The target is an octanoyltransferase from Candidatus Marinimicrobia. Its binding site combines an exposed stretch of β-strand, the start of a helix and several surrounding loops, and is addressed here by an 84-residue minibinder. All structures are computer models, and all effects on binding are predicted from those models, not measured.

Target sequence: MKTLTLWTPGLVEYGKAWDAQKQIHALRREGKIGDTLILLEHPHVYTIGRHGDRSNILFDEEMLREKGISVYHIDRGGDVTYHGPGQLVGYPIFHYKNLGFSTRRFVHSIEEVVIITLARFGLTAKRDPLYPGVWVGLNKICAIGLRVIDGVSMHGFALNLRTDPAYFGGIIACGIQNRGVTSMEKEIEKQGNPLPDQKTVISELTTTFKKVYGFHRIQSFSDTSSVPGLS

Starting binder sequence: MVELYKYAIKMYLKDPKIPYSVLKDMVYHVDYEDDDEELEKLEKKLKIILENFKKGGYTEEEFEKKLKEFLKELEEYEKKKEKQ

This is the structural model for those sequences.
Amino acid sequence: MKTLTLWTPGLVEYGKAWDAQKQIHALRREGKIGDTLILLEHPHVYTIGRHGDRSNILFDEEMLREKGISVYHIDRGGDVTYHGPGQLVGYPIFHYKNLGFSTRRFVHSIEEVVIITLARFGLTAKRDPLYPGVWVGLNKICAIGLRVIDGVSMHGFALNLRTDPAYFGGIIACGIQNRGVTSMEKEIEKQGNPLPDQKTVISELTTTFKKVYGFHRIQSFSDTSSVPGLS
Amino acid sequence: MVELYKYAIKMYLKDPKIPYSVLKDMVYHVDYEDDDEELEKLEKKLKIILENFKKGGYTEEEFEKKLKEFLKELEEYEKKKEKQ
């Protein structure tokens, strides 16, 4: 019986969510808890991955303070990215090798979950052969960056529901020319259709995670004190 | 991880017009740690190859040669793991 633990705490400060990821990741590595998916939002933050550089954040300290943007140097793969209100962030803390995935196939499967989910809202999205993430045309709608220790992932993906694109203007994304950023709001608006609320997107994401990874049951929590692996 | 490294290297070798920053991101969007010492040595070697190219220590031809040689090492590692 494979159970997915789902934690949906709402808006959480980046540092607190990172501490939670580390606790859950350690216990998953030890085999003390099952696979966990965190779906949440963060207040405005730029994160600098292990291969990133502060110089890829274009705003100086004064501008960061004025805009209310925190900065974290973190252990994620990749360079700089943005999180903020309107972006649904997902952290699959999975022992993906036990699920039968190579690392490359696991990244591919996260992209697949997002592509399937977006299709349910009428959006045709795809992978790019060179650029990780999920794309609508030449515009990234979902970023992906991971850290893996002993076959257990942390960090994950960031899906733009109604993300303010101006905050991406404060960072240099890895040397990408003729590529942009988009959101579900922007793409669905082009179709004249109503934008689904976040709860609906979470529900479809969760259903798709269940199918793609073969989970038999989902055990959901919104309160931190009840989540397995957190104290 | 070997699959991801091989994919990135093969894509670059097909089209060396791909900017270094794109190749770097293809290699590093997953940060990976395992207690496999042989893989760890391969990962350190790849890092050195990439850094030397960035610093201007290789011509384009030398870099491509280094990547082709490294690709063979990755394939040898895979063969060893298949037999274990």
């Amino acid at each position: 019986m494979k159970t997915l633990t789902l934690w949906t705490p709402g808006l959480v400060e980046y540092g607190k969510a990172w501490d939670a990821q580390k606790q859950i990741h350690a216990l998953r590595r030890e085999g003390k808890i099952g696979d966990t998916l965190i779906l949440l939002e963060h207040p405005h933050v730029y994160t600098i991955g292990r291969h990133g550089d502060r110089s890829n954040i274009l705003f100086d300290e004064e501008m960061l303070r004025e805009k209310g943007i925190s900065v974290y140097h973190i252990d994620r793969g990749g360079d700089v990215t943005y999180h903020g209100p309107g972006q649904l962030v997902g952290y699959p803390i999975f022992h993906y090798k036990n699920l039968g995935f190579s690392t490359r196939r696991f990244v591919h499967s996260i992209e697949e979950v997002v592509i399937i989910t977006l299709a349910r809202f009428g959006l045709t999205a795809k992978r790019d052969p060179l650029y990780p993430g999920v794309w609508v045309g030449l515009n990234k709608i979902c970023a992906i960056g991971l850290r893996v220790i002993d076959g257990v992932s942390m960090h994950g993906f960031a899906l733009n529901l109604r993300t303010d694109p101006a905050y991406f203007g404060g960072i240099i994304a890895c040397g990408i020319q003729n590529r942009g950023v988009t959101s579900m709001e922007k793409e669905i608006e082009k179709q004249g259709n109503p934008l689904p609320d976040q709860k609906t997107v979470i529900s479809e994401l969760t259903t798709t995670f269940k199918k793609v990874y073969g989970f038999h049951r989902i055990q959901s929590f919104s309160d931190t004190s009840s989540v397995p692996g957190l104290s | 991880m070997v699959e991801l490294y091989k994919y990135a290297i093969k894509m670059y070798l097909k089209d060396p017009k791909i900017p270094y920053s794109v190749l770097k991101d293809m290699v590093y969007h997953v940060d990976y740690e395992d207690d496999d010492e042989e893989l760890e040595k391969l990962e350190k070697k790849l890092k050195i190859i990439l850094e030397n190219f960035k610093k201007g220590g290789y011509t384009e031809e030398e870099f491509e040669k280094k990547l082709k040689e490294f690709l063979k090492e990755l394939e040898e590692y895979e063969k060893k793991k298949e037999k274990q």

In the starting complex, binder residues 29 to 33 pair through backbone hydrogen bonds with target residues Leu146 to Asp150. The binder's first helix lies against target Arg104 and Leu130, while its second reaches target His51, Tyr131 and Cys174. Each variant is made from, and compared with, the best design so far, termed the incumbent.

With Tyr28 to Ile and Asp35 to Tyr, the binder is predicted to fall far behind the incumbent. No reliable bound arrangement emerges. Binder Tyr28 originally rests against target His51 and shares a backbone hydrogen bond with target Gly78, whereas binder Asp35 only grazes target Asp150. Replacing the ring with a β-branched side chain may disturb the second helix, although the two effects cannot be separated.

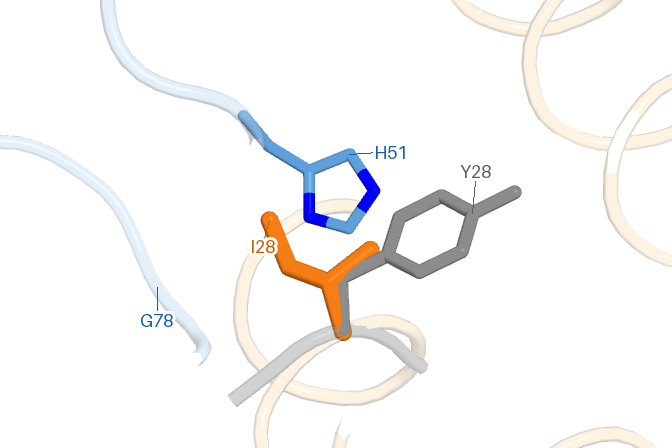
Tyr28 to Ile near target His51 and Gly78, with the old side chain in gray, the new one in orange and target residues in blue. Throughout, dashed lines are the polar contacts of just the one model drawn; the text follows the consensus of the predictions, so the two can differ.

Val22 to Ala together with Glu33 to Lys is expected to leave binding about the same, and neither is retained. Binder Ala22 still meets target Tyr131 and also reaches Leu130. Binder Lys33 replaces a salt bridge to target Arg147 with a like-charge pairing, but keeps its backbone hydrogen bonds. New packing elsewhere, including binder Val30 against target Thr103, may offset the repulsion.

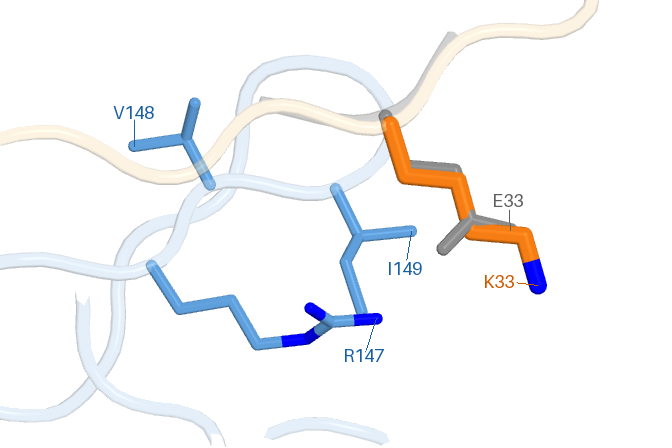
Glu33 to Lys beside target Arg147, Val148 and Ile149.

The variant combining Glu3 to Ser and His29 to Gly is computed to be strongly affinity-reducing. It cannot be placed on the target with confidence. In the incumbent, Glu3 contacts target Ser102 and Arg104, and His29 lies against target Pro132. Shortening both side chains probably removes support at separate sites, and glycine may also loosen the entry to the binder's strand.

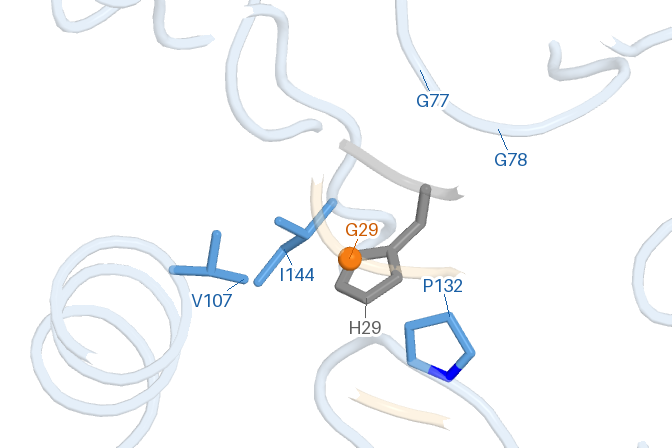
His29 to Gly among target Val107, Pro132 and Ile144.

A binder carrying Tyr32 to Ile is predicted to underperform the incumbent. Isoleucine keeps the contact with target Val148 and adds target Thr103, but cannot reproduce the tyrosine's hydrogen bond to target Lys97. The bond from binder Glu3 to target Ser102 and the packing of binder Tyr7 against target Arg104 also disappear, suggesting that the first helix is displaced.

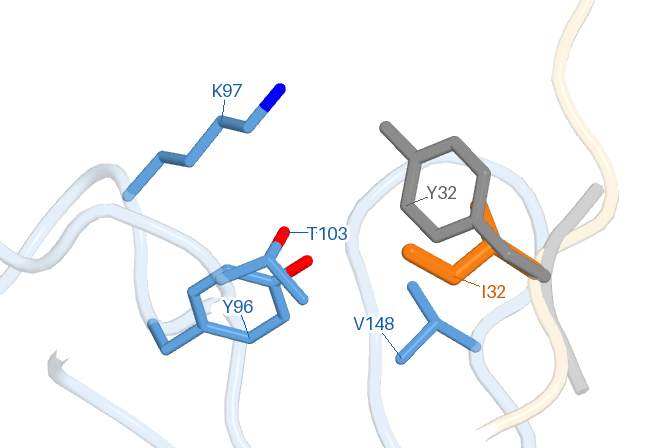
Tyr32 to Ile with target Lys97, Thr103 and Val148.

Asp31 to Leu is expected to weaken binding. The binder's aspartate forms salt bridges with target Arg50 and Arg147. Leucine preserves the backbone pairing and extends the packing to target Asp75 and Arg76, but this broader contact apparently does not compensate for removing a negative charge between the arginines.

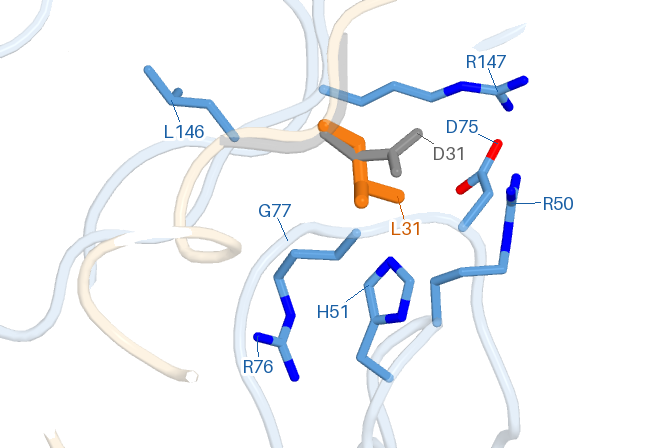
Asp31 to Leu among target Arg50, Asp75, Arg76 and Arg147.

Modelling classifies Met11 to Phe as strongly affinity-reducing. Binder Met11 sits against target Leu130, and the variant yields no dependable complex. A rigid ring may fit poorly where flexible methionine can adapt, though there are no new contacts from which to confirm this.

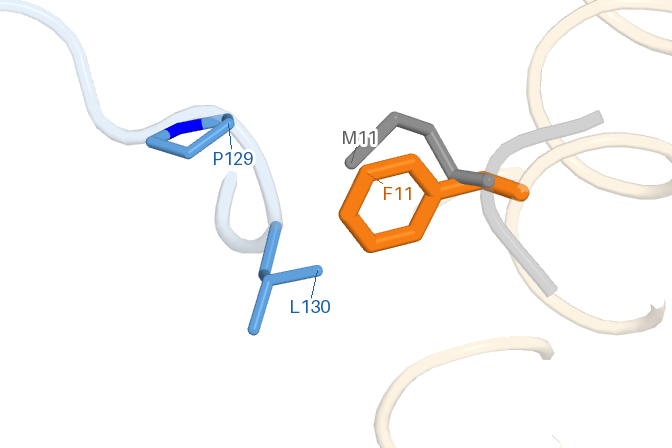
Met11 to Phe next to target Pro129 and Leu130.

With Asp25 to Ser in place, predicted binding falls below that of the incumbent. Binder Asp25 lies against target Cys174, whereas the shorter serine only brushes that residue and target Pro132. Reduced contact with these loops is a plausible cause.

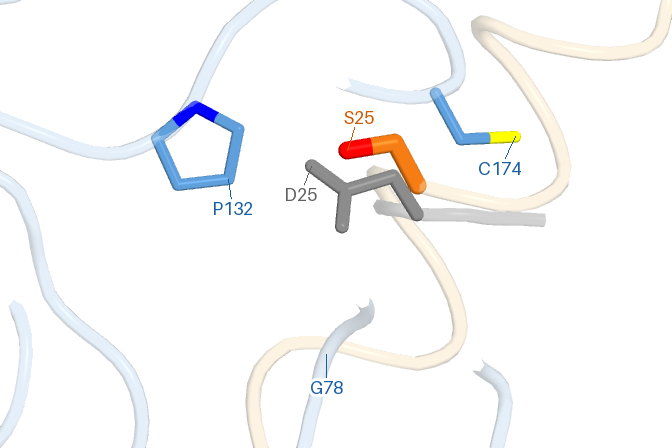
Asp25 to Ser near target Gly78, Pro132 and Cys174.

His29 to Val is expected to improve binding, and this variant becomes the incumbent. Valine retains the contact with target Pro132 and the backbone hydrogen bond to target Leu146, while adding packing against target Ile144. A compact, nonpolar side chain probably suits this hydrophobic patch better than imidazole does. Valine's preference for extended backbones may also help the adjoining binder strand.

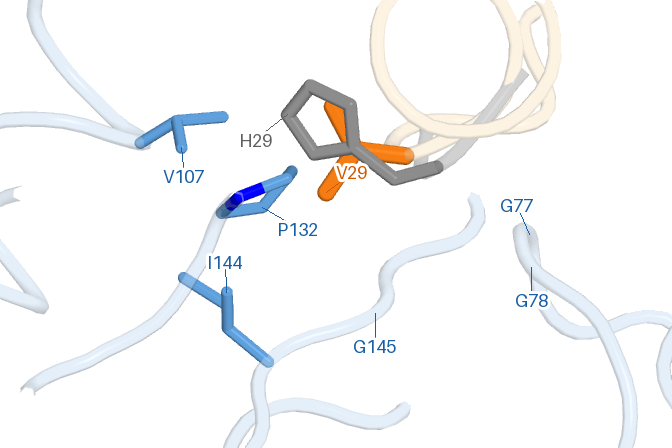
His29 to Val among target Val107, Pro132, Ile144 and Gly145.

The pairing of Tyr28 to Phe with Lys47 to Glu is predicted to be affinity-reducing. Binder Phe28 keeps the contacts with target His51 and Gly78, and binder position 47, previously without a stable contact, now grazes His51. Binder Asp31 loses a hydrogen bond to the same histidine, so either substitution may have unsettled its surroundings.

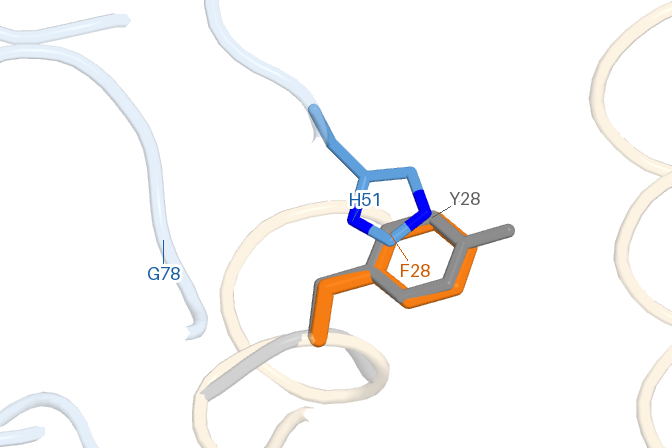
Tyr28 to Phe beside target His51 and Gly78.

With Tyr32 to Ser and Asp35 to Ser, the binder is predicted to outbind the incumbent, and both are carried forward. Binder Ser32 gives up the hydrogen bond to target Lys97 and scarcely reaches target Val148. Binder Ser35, however, replaces a like-charge encounter with target Asp150 by side-chain and backbone hydrogen bonds to it. That exchange is the likelier source of the gain, although neither substitution is tested alone and binder Asp34 now lies near the same target carboxylate.

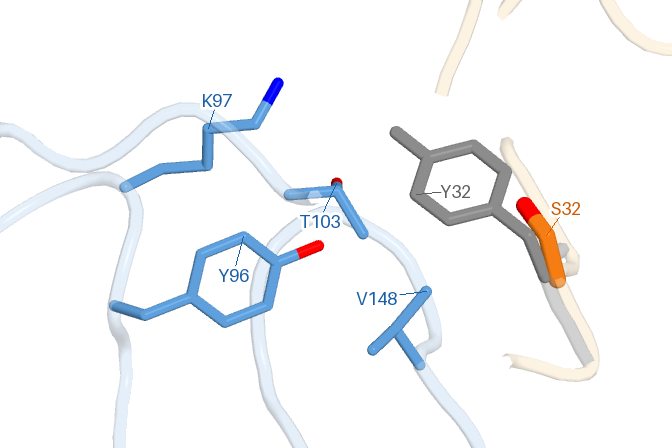
Tyr32 to Ser with target Lys97, Thr103 and Val148.

Leu46 to Ile is expected to leave binding essentially unchanged and is not adopted. The position lies in the binder's third helix, where neither side chain makes lasting contact with the target. Contacts gained elsewhere, from binder Met1 to target Thr103 and binder Lys47 to target His51, bring no evident advantage.

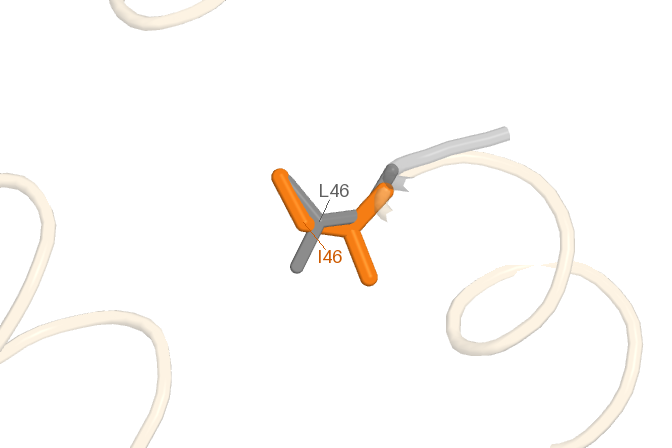
Leu46 to Ile, with no target residue near enough to be drawn.

The variant with Tyr28 to Phe and Glu33 to Ile is modelled as affinity-reducing. Binder Phe28 again preserves the tyrosine's contacts. Binder Ile33 maintains the strand pairing but trades the salt bridge to target Arg147 for simple packing, and binder Asp31 no longer packs against that arginine. The missing charge may contribute, as may the missing hydroxyl, since both Phe28 variants fare worse.

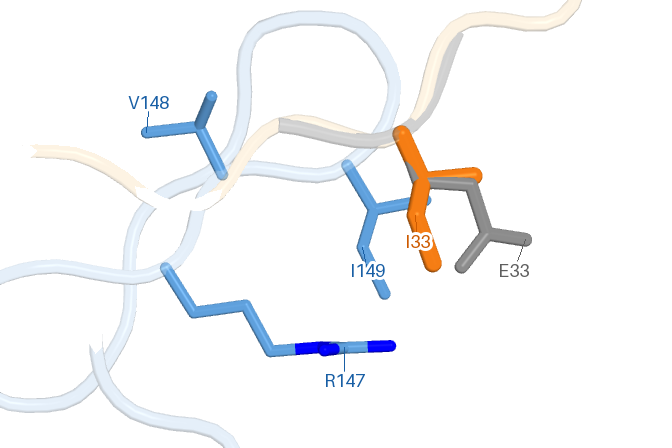
Glu33 to Ile beside target Arg147, Val148 and Ile149.

A binder with Leu4 to Ile is predicted to track the incumbent closely, so leucine stays. Binder Leu4 only skims target Arg104, while isoleucine settles against both it and target Thr103. The added contact seems to count for little here.

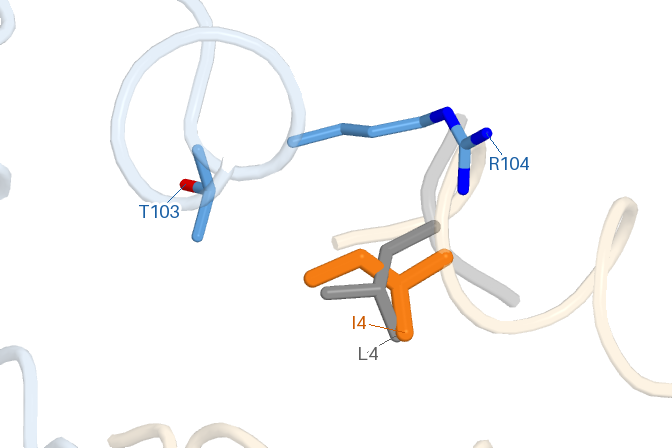
Leu4 to Ile near target Thr103 and Arg104.

Lys24 to Gly is expected to weaken binding severely. Binder Lys24 lies along target His51 and hydrogen-bonds to its backbone, and without it no convincing binding mode is found. Glycine removes the side chain and also favors helices poorly, so both lost contact and a less stable second helix could be responsible.

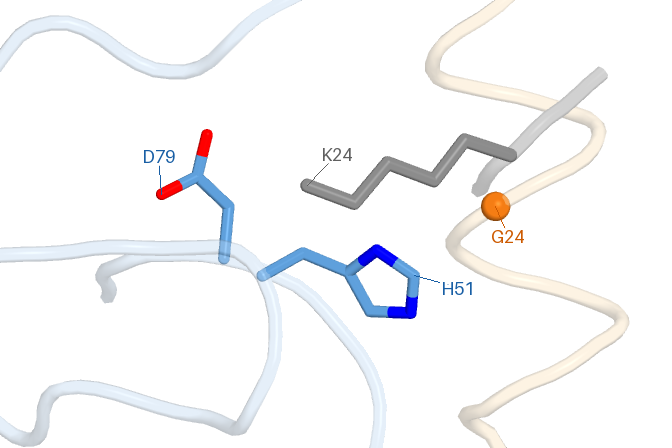
Lys24 to Gly near target His51 and Asp79.

Asp31 to Phe combined with Glu33 to Ser is computed to be affinity-reducing. Binder Phe31 lies against target Arg50, Asp75 and Arg147, but forfeits the salt bridges and the hydrogen bond to target His51. Binder Ser33 offers target Arg147 a hydrogen bond in place of a salt bridge, and loses its contacts with target Ile149 and Asp150. As with Leu31, bulk appears to be a poor replacement for charge.

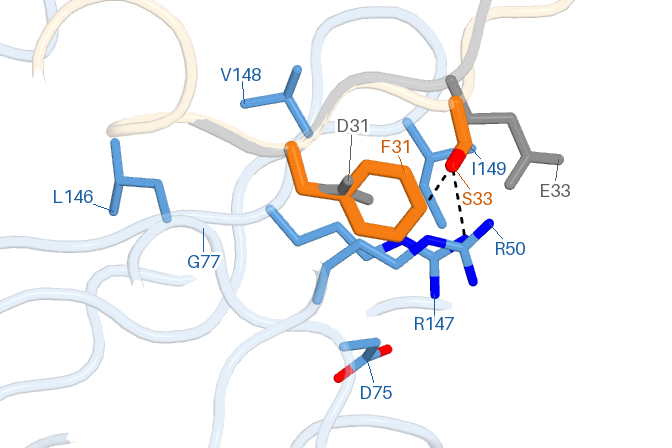
Asp31 to Phe and Glu33 to Ser with target Arg50, Asp75, Arg147 and Ile149.

With Tyr28 to His and Glu33 to Lys, the binder is predicted to underperform the incumbent by a wide margin. Binder His28 keeps the tyrosine's contacts, but Lys33 loses the salt bridge to target Arg147 and the backbone bond to target Asp150. Binder Asp31 loses its bond to target His51 and its packing against Arg147, and binder Met11 leaves target Leu130. Because Lys33 is tolerated alongside Ala22 in the starting design, charge reversal alone is an incomplete explanation; His28 or the changed background probably matters.

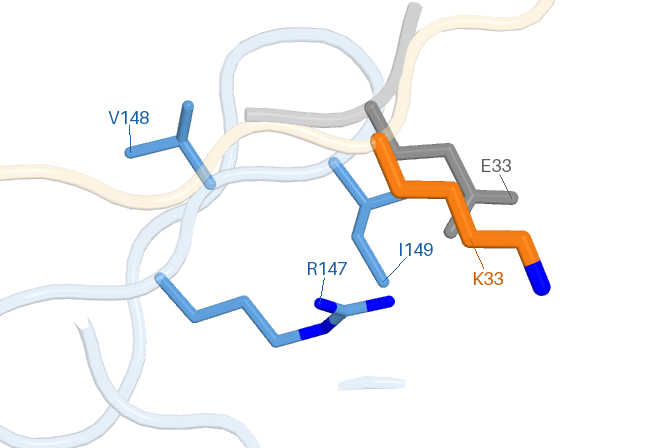
Glu33 to Lys with target Arg147, Val148 and Ile149.

Glu3 to Asp is expected to improve binding and is retained. Binder Asp3 keeps the hydrogen bond to target Ser102 and the packing against target Arg104, and adds a hydrogen bond to that arginine's backbone. The backbone of binder Met1 also gains a bond to target Thr103. The shorter side chain probably positions its carboxylate well for the free amide groups at the start of the target helix.

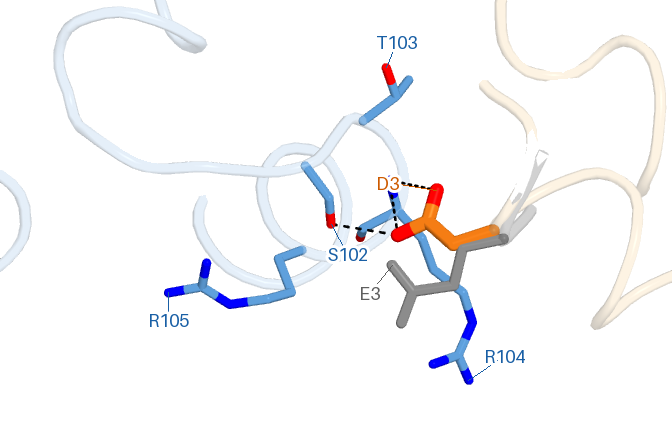
Glu3 to Asp beside target Ser102, Thr103, Arg104 and Arg105.

The best design overall carries Glu3 to Asp, His29 to Val, Tyr32 to Ser and Asp35 to Ser. Its interface is modelled with confidence, and it is predicted to bind far better than the starting design.

Final binder sequence: MVDLYKYAIKMYLKDPKIPYSVLKDMVYVVDSEDSDEELEKLEKKLKIILENFKKGGYTEEEFEKKLKEFLKELEEYEKKKEKQ

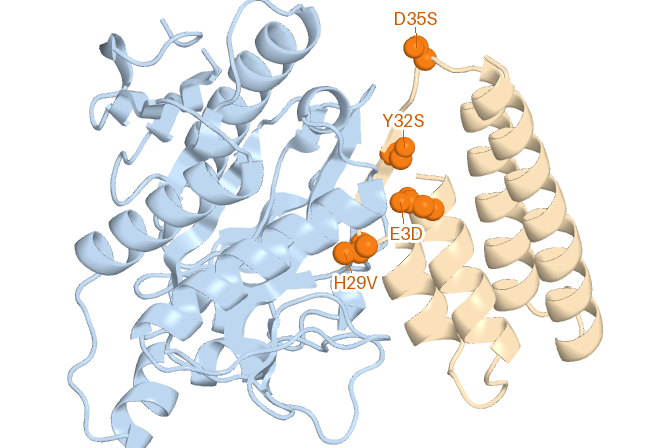
The final complex, with the target in pale blue, the binder in pale orange and the side chains that differ from the start as orange spheres.

The predictions favor a binder whose residues 29 to 33 pair with the target strand and match the chemistry around it. This means a compact hydrophobic residue at binder position 29, beside target Pro132, and aspartate at 31, between target Arg50 and Arg147. Glutamate at 33 complements target Arg147, although the evidence for its charge is mixed. On the flanks, the models prefer aspartate at binder position 3, against the start of the target helix, and serines at 32 and 35 as a pair, the latter bonding to target Asp150.

They also favor keeping binder Met11 against target Leu130, binder Lys24 and Tyr28 around target His51, and aspartate over serine at position 25. Substitutions to avoid are hydrophobic residues at 31, phenylalanine at 11, isoleucine at 32, and glycine at 24 and possibly 29. Extra packing is not generally predicted to help, particularly when it costs a salt bridge or hydrogen bond.